# Fitting a minibinder to antibiotic biosynthesis monooxygenase

A surface that mixes oily and charged side chains poses a chemical problem: a binder must shield the first kind from water without leaving the second buried and unpaired. Here that surface belongs to antibiotic biosynthesis monooxygenase from Gammaproteobacteria, and its partner is a helical, 71-residue minibinder. None of these binders has been made or tested; structures and outcomes alike are computed.

Target sequence: MSANIILEIKASTGKIEEVKDFFREILPATRLYEGYISLDVLQNLDDPTELVISECWESREAYQQYFNWRAETGVFEKLASMIEGVPKVRFLENTGI

Starting binder: DEDEKFLKDAEEMAKKAEQASKGKEPRALRRYAAEFMFQFMNAQPNLSDKVTKVVEDLLTRILALAAANSQ

Folding the sequences together gives this model.
Amino acid sequence: MSANIILEIKASTGKIEEVKDFFREILPATRLYEGYISLDVLQNLDDPTELVISECWESREAYQQYFNWRAETGVFEKLASMIEGVPKVRFLENTGI
Amino acid sequence: DEDEKFLKDAEEMAKKAEQASKGKEPRALRRYAAEFMFQFMNAQPNLSDKVTKVVEDLLTRILALAAANSQ
């Protein structure tokens, strides 16, 4: 079964455009990674400093391989410098409803 | 018990990350950070709010160390 991931990120004060630019830079490689299906980067209409990334991958294992690759390339350190706290993550199954 | 076990594992991993930072081993530091992040993501629904906050603070510090060592 495919895996759906909801990632919630809160940008540091004054950093929302920097965070968006960072995602624009790195996500093309994400879209080419083995097991990738789809991704949307959504901005909270009531709190523009919050982004929600909705992803779909062929499996949880495929996402884990991608996650490990990003960790080794230093992406998480760079992202951490421009957000509050740590991202909130949920691993979900599509019900097909 | 699940809170206590996870905190113990988290503290041990934070020690390994700090040792890797002192030894200037950025690849090992990133590996420990990645393992810890993924374990936390999987355990998060079962952890208390208190433990969640402690772990988030540890993660933030580990990532700051990784950023400092990437130069």
């Amino acid at each position: 079964m495919s895996a759906n991931i909801i990632l919630e990120i809160k940008a540091s004060t004054g950093k929302i455009e920097e965070v968006k630019d960072f995602f624009r830079e790195i996500l093309p490689a994400t879209r080419l990674y083995e097991g990738y299906i789809s991704l949307d980067v959504l901005q909270n209409l009531d709190d523009p400093t919050e982004l929600v990334i909705s992803e779909c991958w062929e499996s949880r294992e495929a996402y884990q391989q991608y996650f490990n690759w990003r960790a080794e390339t230093g992406v998480f350190e760079k992202l951490a410098s421009m957000i509050e706290g740590v991202p909130k993550v949920r691993f979900l199954e599509n019900t097909g409803i | 018990d699940e809170d206590e076990k996870f905190l113990k594992d988290a503290e041990e991993m934070a020690k390994k990350a700090e040792q890797a930072s002192k030894g200037k081993e950025p690849r090992a530091l990133r590996r420990y950070a990645a393992e810890f992040m993924f374990q936390f993501m999987n355990a998060q629904p079962n952890l208390s709010d208190k433990v969640t906050k402690v772990v988030e603070d540890l993660l933030t510090r580990i990532l700051a160390l990784a950023a400092a060592n990437s130069q």

Each mutant is built on the best design so far, called the reference, and compared with it. Mutations are always in the binder.

## p.Phe38Trp

Does p.Phe38Trp damage binding to the target?

Result: It doesn't; predicted binding improves, and this mutant becomes the reference. The starting binder cannot be placed reliably, whereas Trp38, in helix 2, rests against target Tyr63, Gln64, Phe67 and Phe91. The larger ring plausibly anchors the binder by covering more of this aromatic patch.

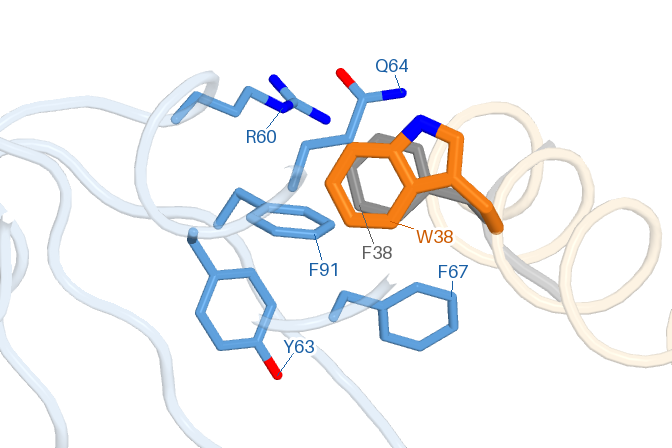
Binder p.Phe38Trp, old side chain gray and new orange, with target Arg60, Tyr63, Gln64, Phe67 and Phe91 in blue. Each close-up shows one of several predicted models, with close polar atoms joined by dashes; the text goes by what most predictions agree on, which may be fewer bonds.

## p.Ala34Lys

Is p.Ala34Lys worth making?

Result: Not for binding; no change is expected, and the reference stands. Ala34, in helix 2, grazes target Phe67 and Ala71. Lysine lies against both and reaches target Asn68, so added contact need not bring a benefit.

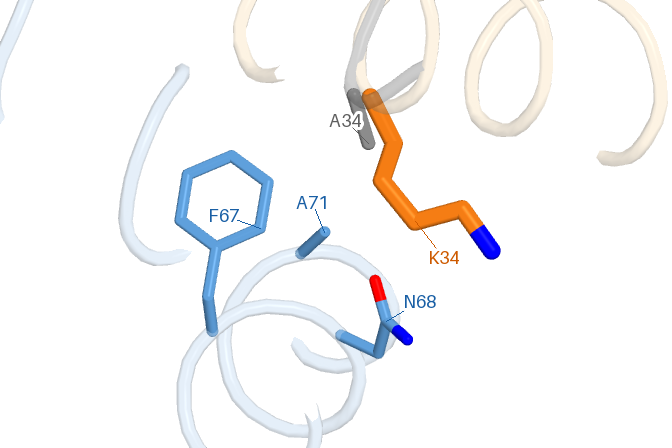
Binder p.Ala34Lys with target Phe67, Asn68 and Ala71.

## p.Arg30Tyr/p.Gln44Ala/p.Leu59Ile

What does p.Arg30Tyr/p.Gln44Ala/p.Leu59Ile do to the strength of the complex?

Result: It weakens the modelled complex and is set aside. In the reference, binder Arg30 forms a salt bridge with target Glu77 and a hydrogen bond to the target's Glu72 backbone. Binder Gln44 brushes target Val89, and binder Leu59 meets target Val86. The mutant has no dependable placement. Losing the charge pair may matter, but no mutation is tested alone.

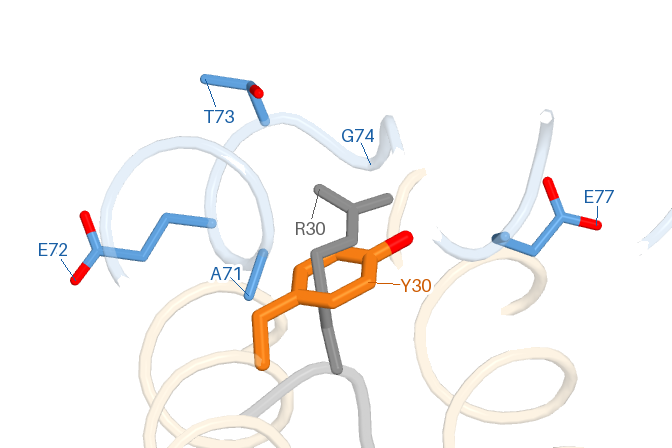
Binder p.Arg30Tyr with target Ala71, Glu72, Gly74 and Glu77.

## p.Gln44Phe/p.Glu56Val/p.Leu59Asp

Does p.Gln44Phe/p.Glu56Val/p.Leu59Asp harm binding?

Result: It does; predicted binding suffers badly, and the reference stays. Binder Glu56 and Leu59, in helix 3, originally lie against target Val86, with binder Gln44 near target Val89. Putting charged aspartate beside an oily valine could be costly, though the mutant's placement is too uncertain to show a cause.

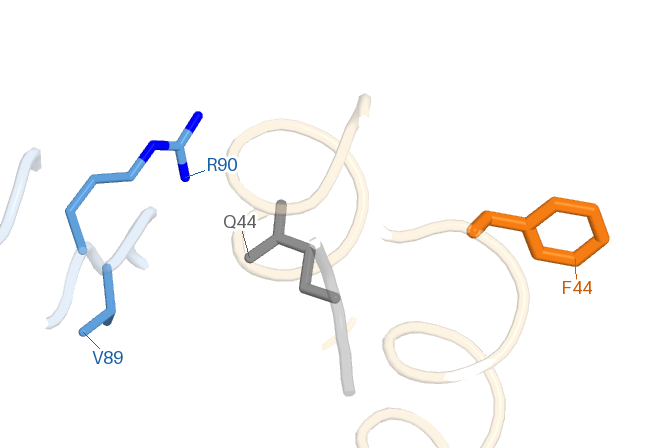
Binder p.Gln44Phe, laid onto the reference pose, with target Val89 and Arg90.

## p.Met41Phe

Is p.Met41Phe worth making?

Result: Probably, yes. A gain in binding is predicted, and the mutation is kept. Met41, in helix 2, contacts target Phe67, Val89 and Phe91; phenylalanine retains these and adds target Pro87. A broad, rigid ring seems to fill this hydrophobic space better than a flexible chain.

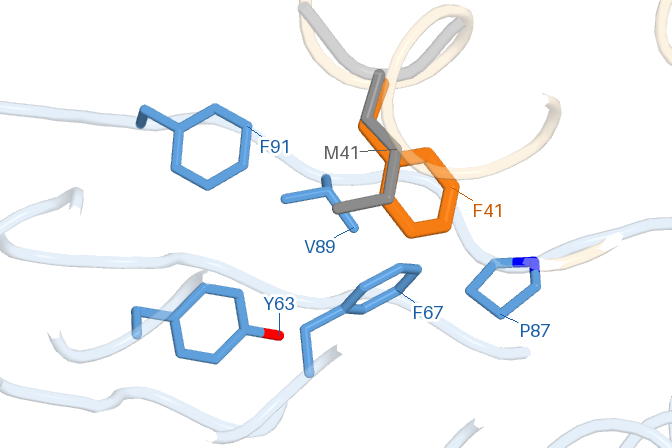
Binder p.Met41Phe with target Phe67, Pro87, Val89 and Phe91.

## p.Phe41Leu/p.Asn42Ser

How does p.Phe41Leu/p.Asn42Ser affect the strength of the complex?

Result: It is predicted to weaken it, so neither mutation is kept. Leu41 gives up target Pro87 and Phe91, while Ser42 preserves asparagine's hydrogen bond to target Arg60. Elsewhere, binder Trp38 gains contact with that arginine, but binder Glu56 loses a salt bridge to target Lys88 and binder Leu63 leaves target Ala80. Reduced packing at 41 is a plausible contributor.

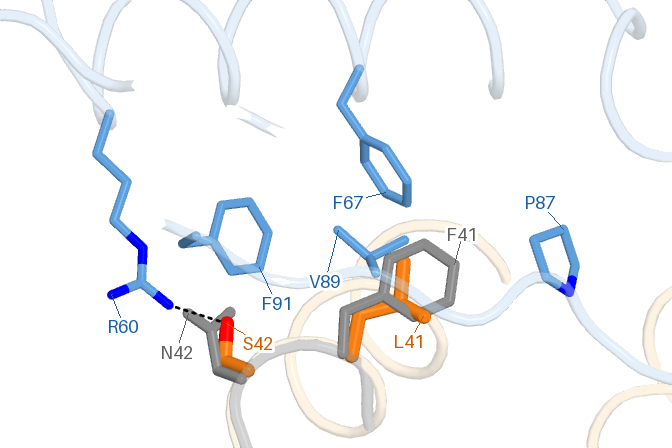
Binder p.Phe41Leu/p.Asn42Ser with target Arg60, Phe67, Pro87, Val89 and Phe91.

## p.Phe40Met

Does p.Phe40Met damage binding?

Result: It does; modelled binding suffers, and Phe40 stays. Methionine at this helix 2 position sits against target Val86, which phenylalanine only skims. The contacts do not explain the decline.

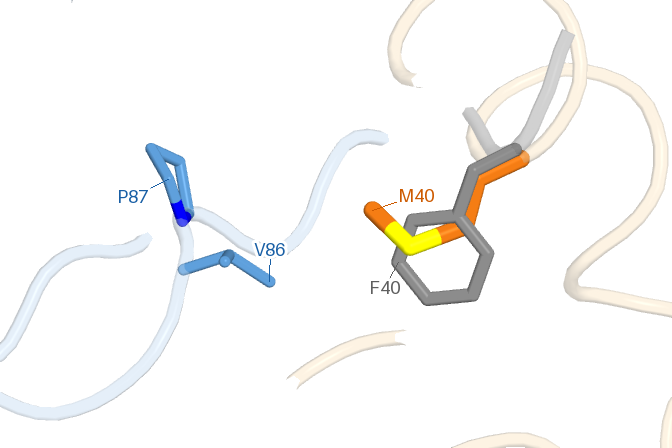
Binder p.Phe40Met with target Val86 and Pro87.

## p.Met37Gln/p.Phe41Tyr/p.Leu59Phe

Would p.Met37Gln/p.Phe41Tyr/p.Leu59Phe be worthwhile?

Result: Probably not; binding is predicted to fall sharply, and the reference stands. All three positions keep their partners. Binder Gln44 gains a hydrogen bond to the target's Val89 backbone, while binder Glu56 loses its pairing with target Lys88. Gln37 and Tyr41 both bring polar groups into oily surroundings, where shedding water may be costly, but their effects cannot be separated from that of bulkier Phe59.

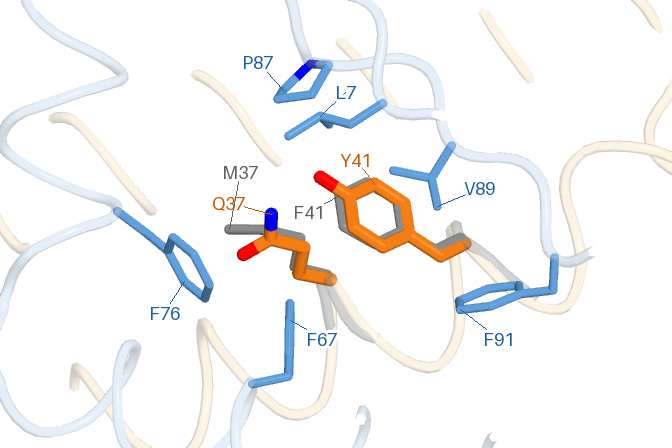
Binder p.Met37Gln/p.Phe41Tyr with target Phe67, Phe76, Pro87, Val89 and Phe91.

## p.Met37Asn

What does p.Met37Asn do to the strength of the complex?

Result: It greatly weakens the modelled complex, so Met37 stays. This helix 2 methionine lies against target Phe67 and Phe76. Asparagine loses the latter, and a new contact between binder Phe41 and target Leu7 does not compensate. These target rings appear to need a long, nonpolar partner, which also fits the glutamine mutant.

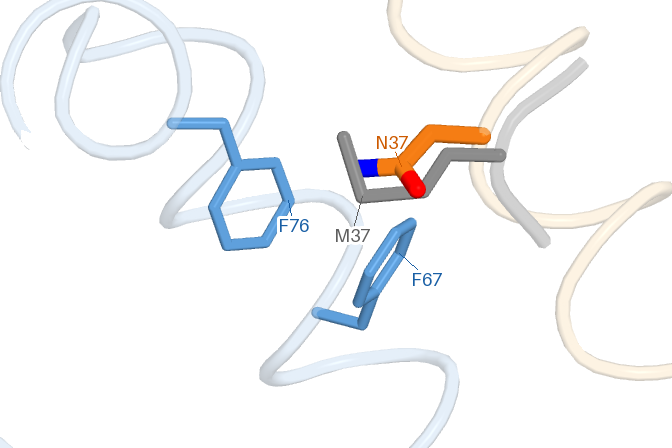
Binder p.Met37Asn with target Phe67 and Phe76.

## p.Phe41Val

Does p.Phe41Val impair binding?

Result: It does; predicted binding drops, and Phe41 is retained. Valine still meets target Phe67, Val89 and Phe91 but misses Pro87, as methionine and leucine do. Hydrophobicity alone seems insufficient without the ring's size and shape.

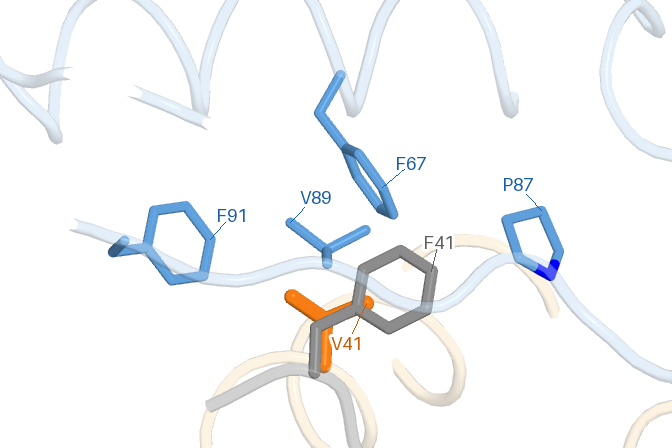
Binder p.Phe41Val with target Phe67, Pro87, Val89 and Phe91.

## p.Phe40Val

Is p.Phe40Val worth adopting?

Result: Not for binding; no change is expected, and the reference stays. Valine loses the faint contact with target Val86, while binder Met37 picks up target Pro87. As with methionine here, the amount of direct contact is a poor guide to the outcome.

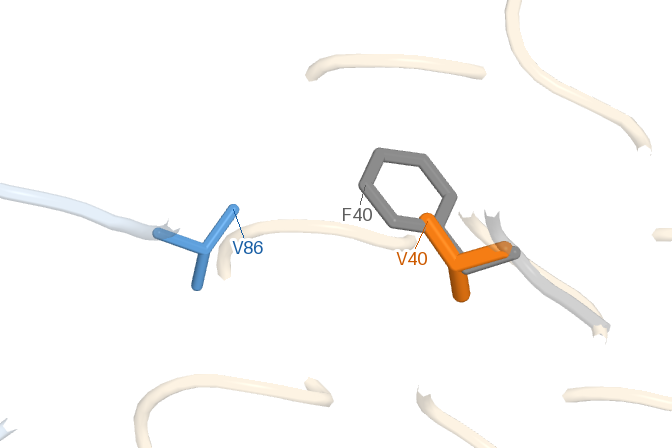
Binder p.Phe40Val with target Val86.

## p.Ala67Tyr

What does p.Ala67Tyr do to the strength of the complex?

Result: It strengthens the modelled complex and is carried forward. Binder Ala67, in helix 3, reaches only target Glu77; tyrosine extends across target Lys78 and Ser81 too. Its ring may cover the carbon portions of these polar side chains while its hydroxyl stays in water.

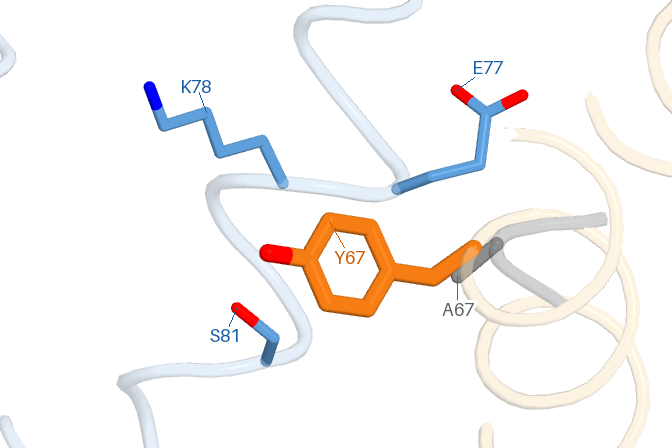
Binder p.Ala67Tyr with target Glu77, Lys78 and Ser81.

## p.Asn42Glu/p.Leu59Phe/p.Thr60Gln

Does p.Asn42Glu/p.Leu59Phe/p.Thr60Gln damage binding?

Result: It does; computed binding suffers, and the mutant is dropped. Glu42 turns a hydrogen bond with target Arg60 into a salt bridge, and Phe59 remains on target Val86. Binder Gln60 and Gln44 gain hydrogen bonds to the target backbone at Gly85 and Val89, respectively. However, binder Leu63 loses target Phe76 and Glu77. That lost packing may outweigh the polar gains.

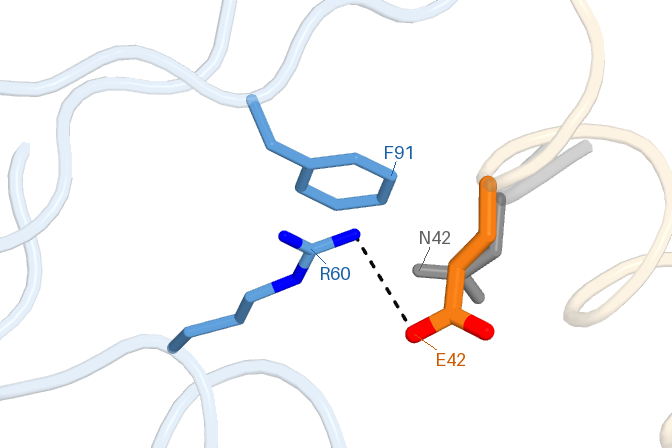
Binder p.Asn42Glu with target Arg60 and Phe91.

## p.Phe36Met/p.Glu56Asp

Is p.Phe36Met/p.Glu56Asp worth making?

Result: Probably, yes. Stronger binding is predicted, and both mutations are kept. Binder position 36 has no lasting target contact either way. Asp56 keeps target Val86, hydrogen-bonds to its backbone and adds target Gly85. Binder Phe40 settles onto target Val86, and binder Gln44 hydrogen-bonds to the target's Pro87 and Val89 backbone. The shorter acid may permit a closer fit, though Met36 could contribute indirectly.

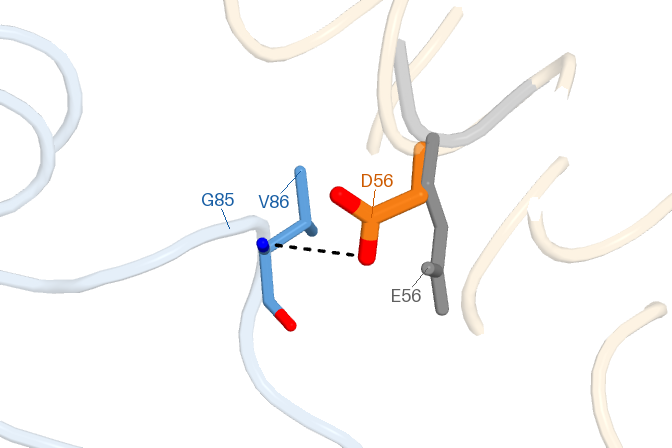
Binder p.Glu56Asp with target Gly85 and Val86.

## p.Phe41Leu/p.Tyr67Arg

How does p.Phe41Leu/p.Tyr67Arg affect the strength of the complex?

Result: It is expected to weaken it, and the reference stands. Leu41 again loses target Pro87 and Phe91. Arg67 keeps target Glu77 and Ser81 but loses Lys78, and no salt bridge appears. Removing either ring could account for the decline.

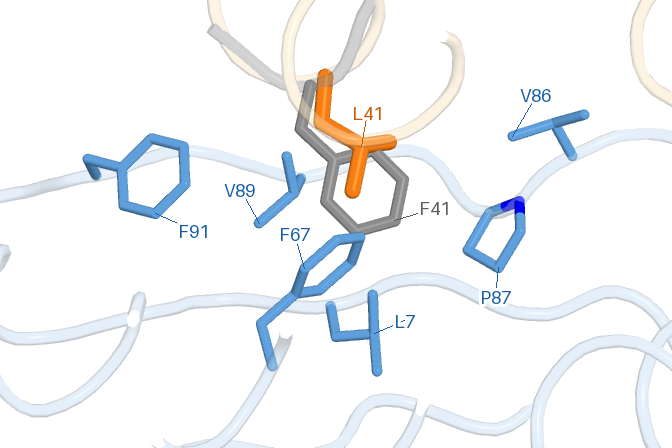
Binder p.Phe41Leu with target Phe67, Pro87, Val89 and Phe91.

## p.Pro26Leu/p.Ala34Gly/p.Pro45Glu

Does p.Pro26Leu/p.Ala34Gly/p.Pro45Glu harm binding?

Result: It doesn't; predicted binding improves, and all three join the reference. Binder position 26 remains off the interface, Gly34 grazes target Phe67 and Ala71 as alanine does, and Glu45 newly brushes target Val89 and Arg90. Binder Phe41 gains target Val86, while binder Arg30 loses its hydrogen bond to target Glu72. Replacing prolines near both ends of helix 2 may let it settle differently, but the contacts give no clear cause.

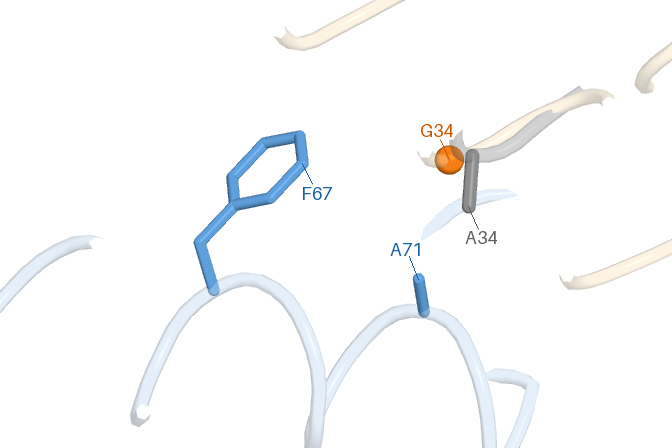
Binder p.Ala34Gly with target Phe67 and Ala71.

## p.Thr60Ile/p.Ala68Asp

Would p.Thr60Ile/p.Ala68Asp be worthwhile?

Result: Not for binding; no change is expected, and neither is kept. Ile60 rests on target Gly85 and Val86, which threonine only skims, and binder position 68 still lacks a steady partner. Even a new salt bridge from binder Arg31 to target Glu72 brings no net gain.

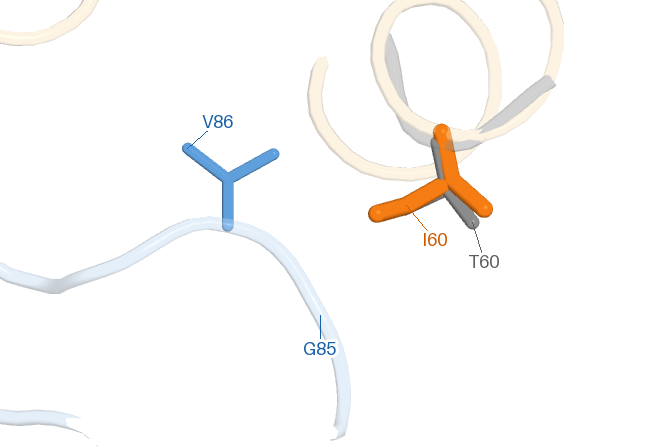
Binder p.Thr60Ile with target Gly85 and Val86.

## What this target wants from a binder

The best design carries p.Pro26Leu/p.Ala34Gly/p.Phe36Met/p.Phe38Trp/p.Met41Phe/p.Pro45Glu/p.Glu56Asp/p.Ala67Tyr. It is predicted to bind far better than the start, with a confidently modelled interface.

Final binder: DEDEKFLKDAEEMAKKAEQASKGKELRALRRYAGEMMWQFFNAQENLSDKVTKVVDDLLTRILALAYANSQ

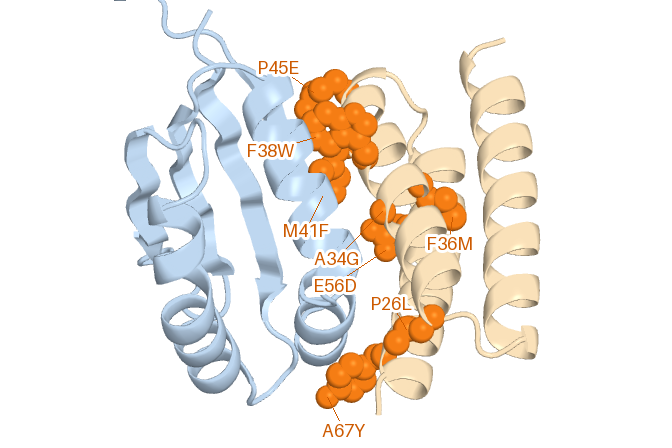
The final complex, target pale blue and binder pale orange, with side chains that differ from the start as orange spheres.

The predictions favor a hydrophobic center on binder helix 2: long, nonpolar Met37 against target Phe67 and Phe76, broad Trp38 over target Tyr63, Phe67 and Phe91, and the Phe41 ring reaching target Pro87 and Val89. Binder Leu59 and Leu63 extend this surface along helix 3, and binder Tyr67 covers the polar edge at target Glu77, Lys78 and Ser81.

Around that center, the favored design pairs binder Arg30 with target Glu77 and binder Asn42 with target Arg60, while binder Gln44 and Asp56 hydrogen-bond to the target backbone. None of these polar roles is tested in isolation.

The predictions argue against polar replacements at binder position 37, smaller side chains at 41, methionine at 40 and, less certainly, a charge at 59. They give little reason to chase extra salt bridges, especially at the expense of hydrophobic packing.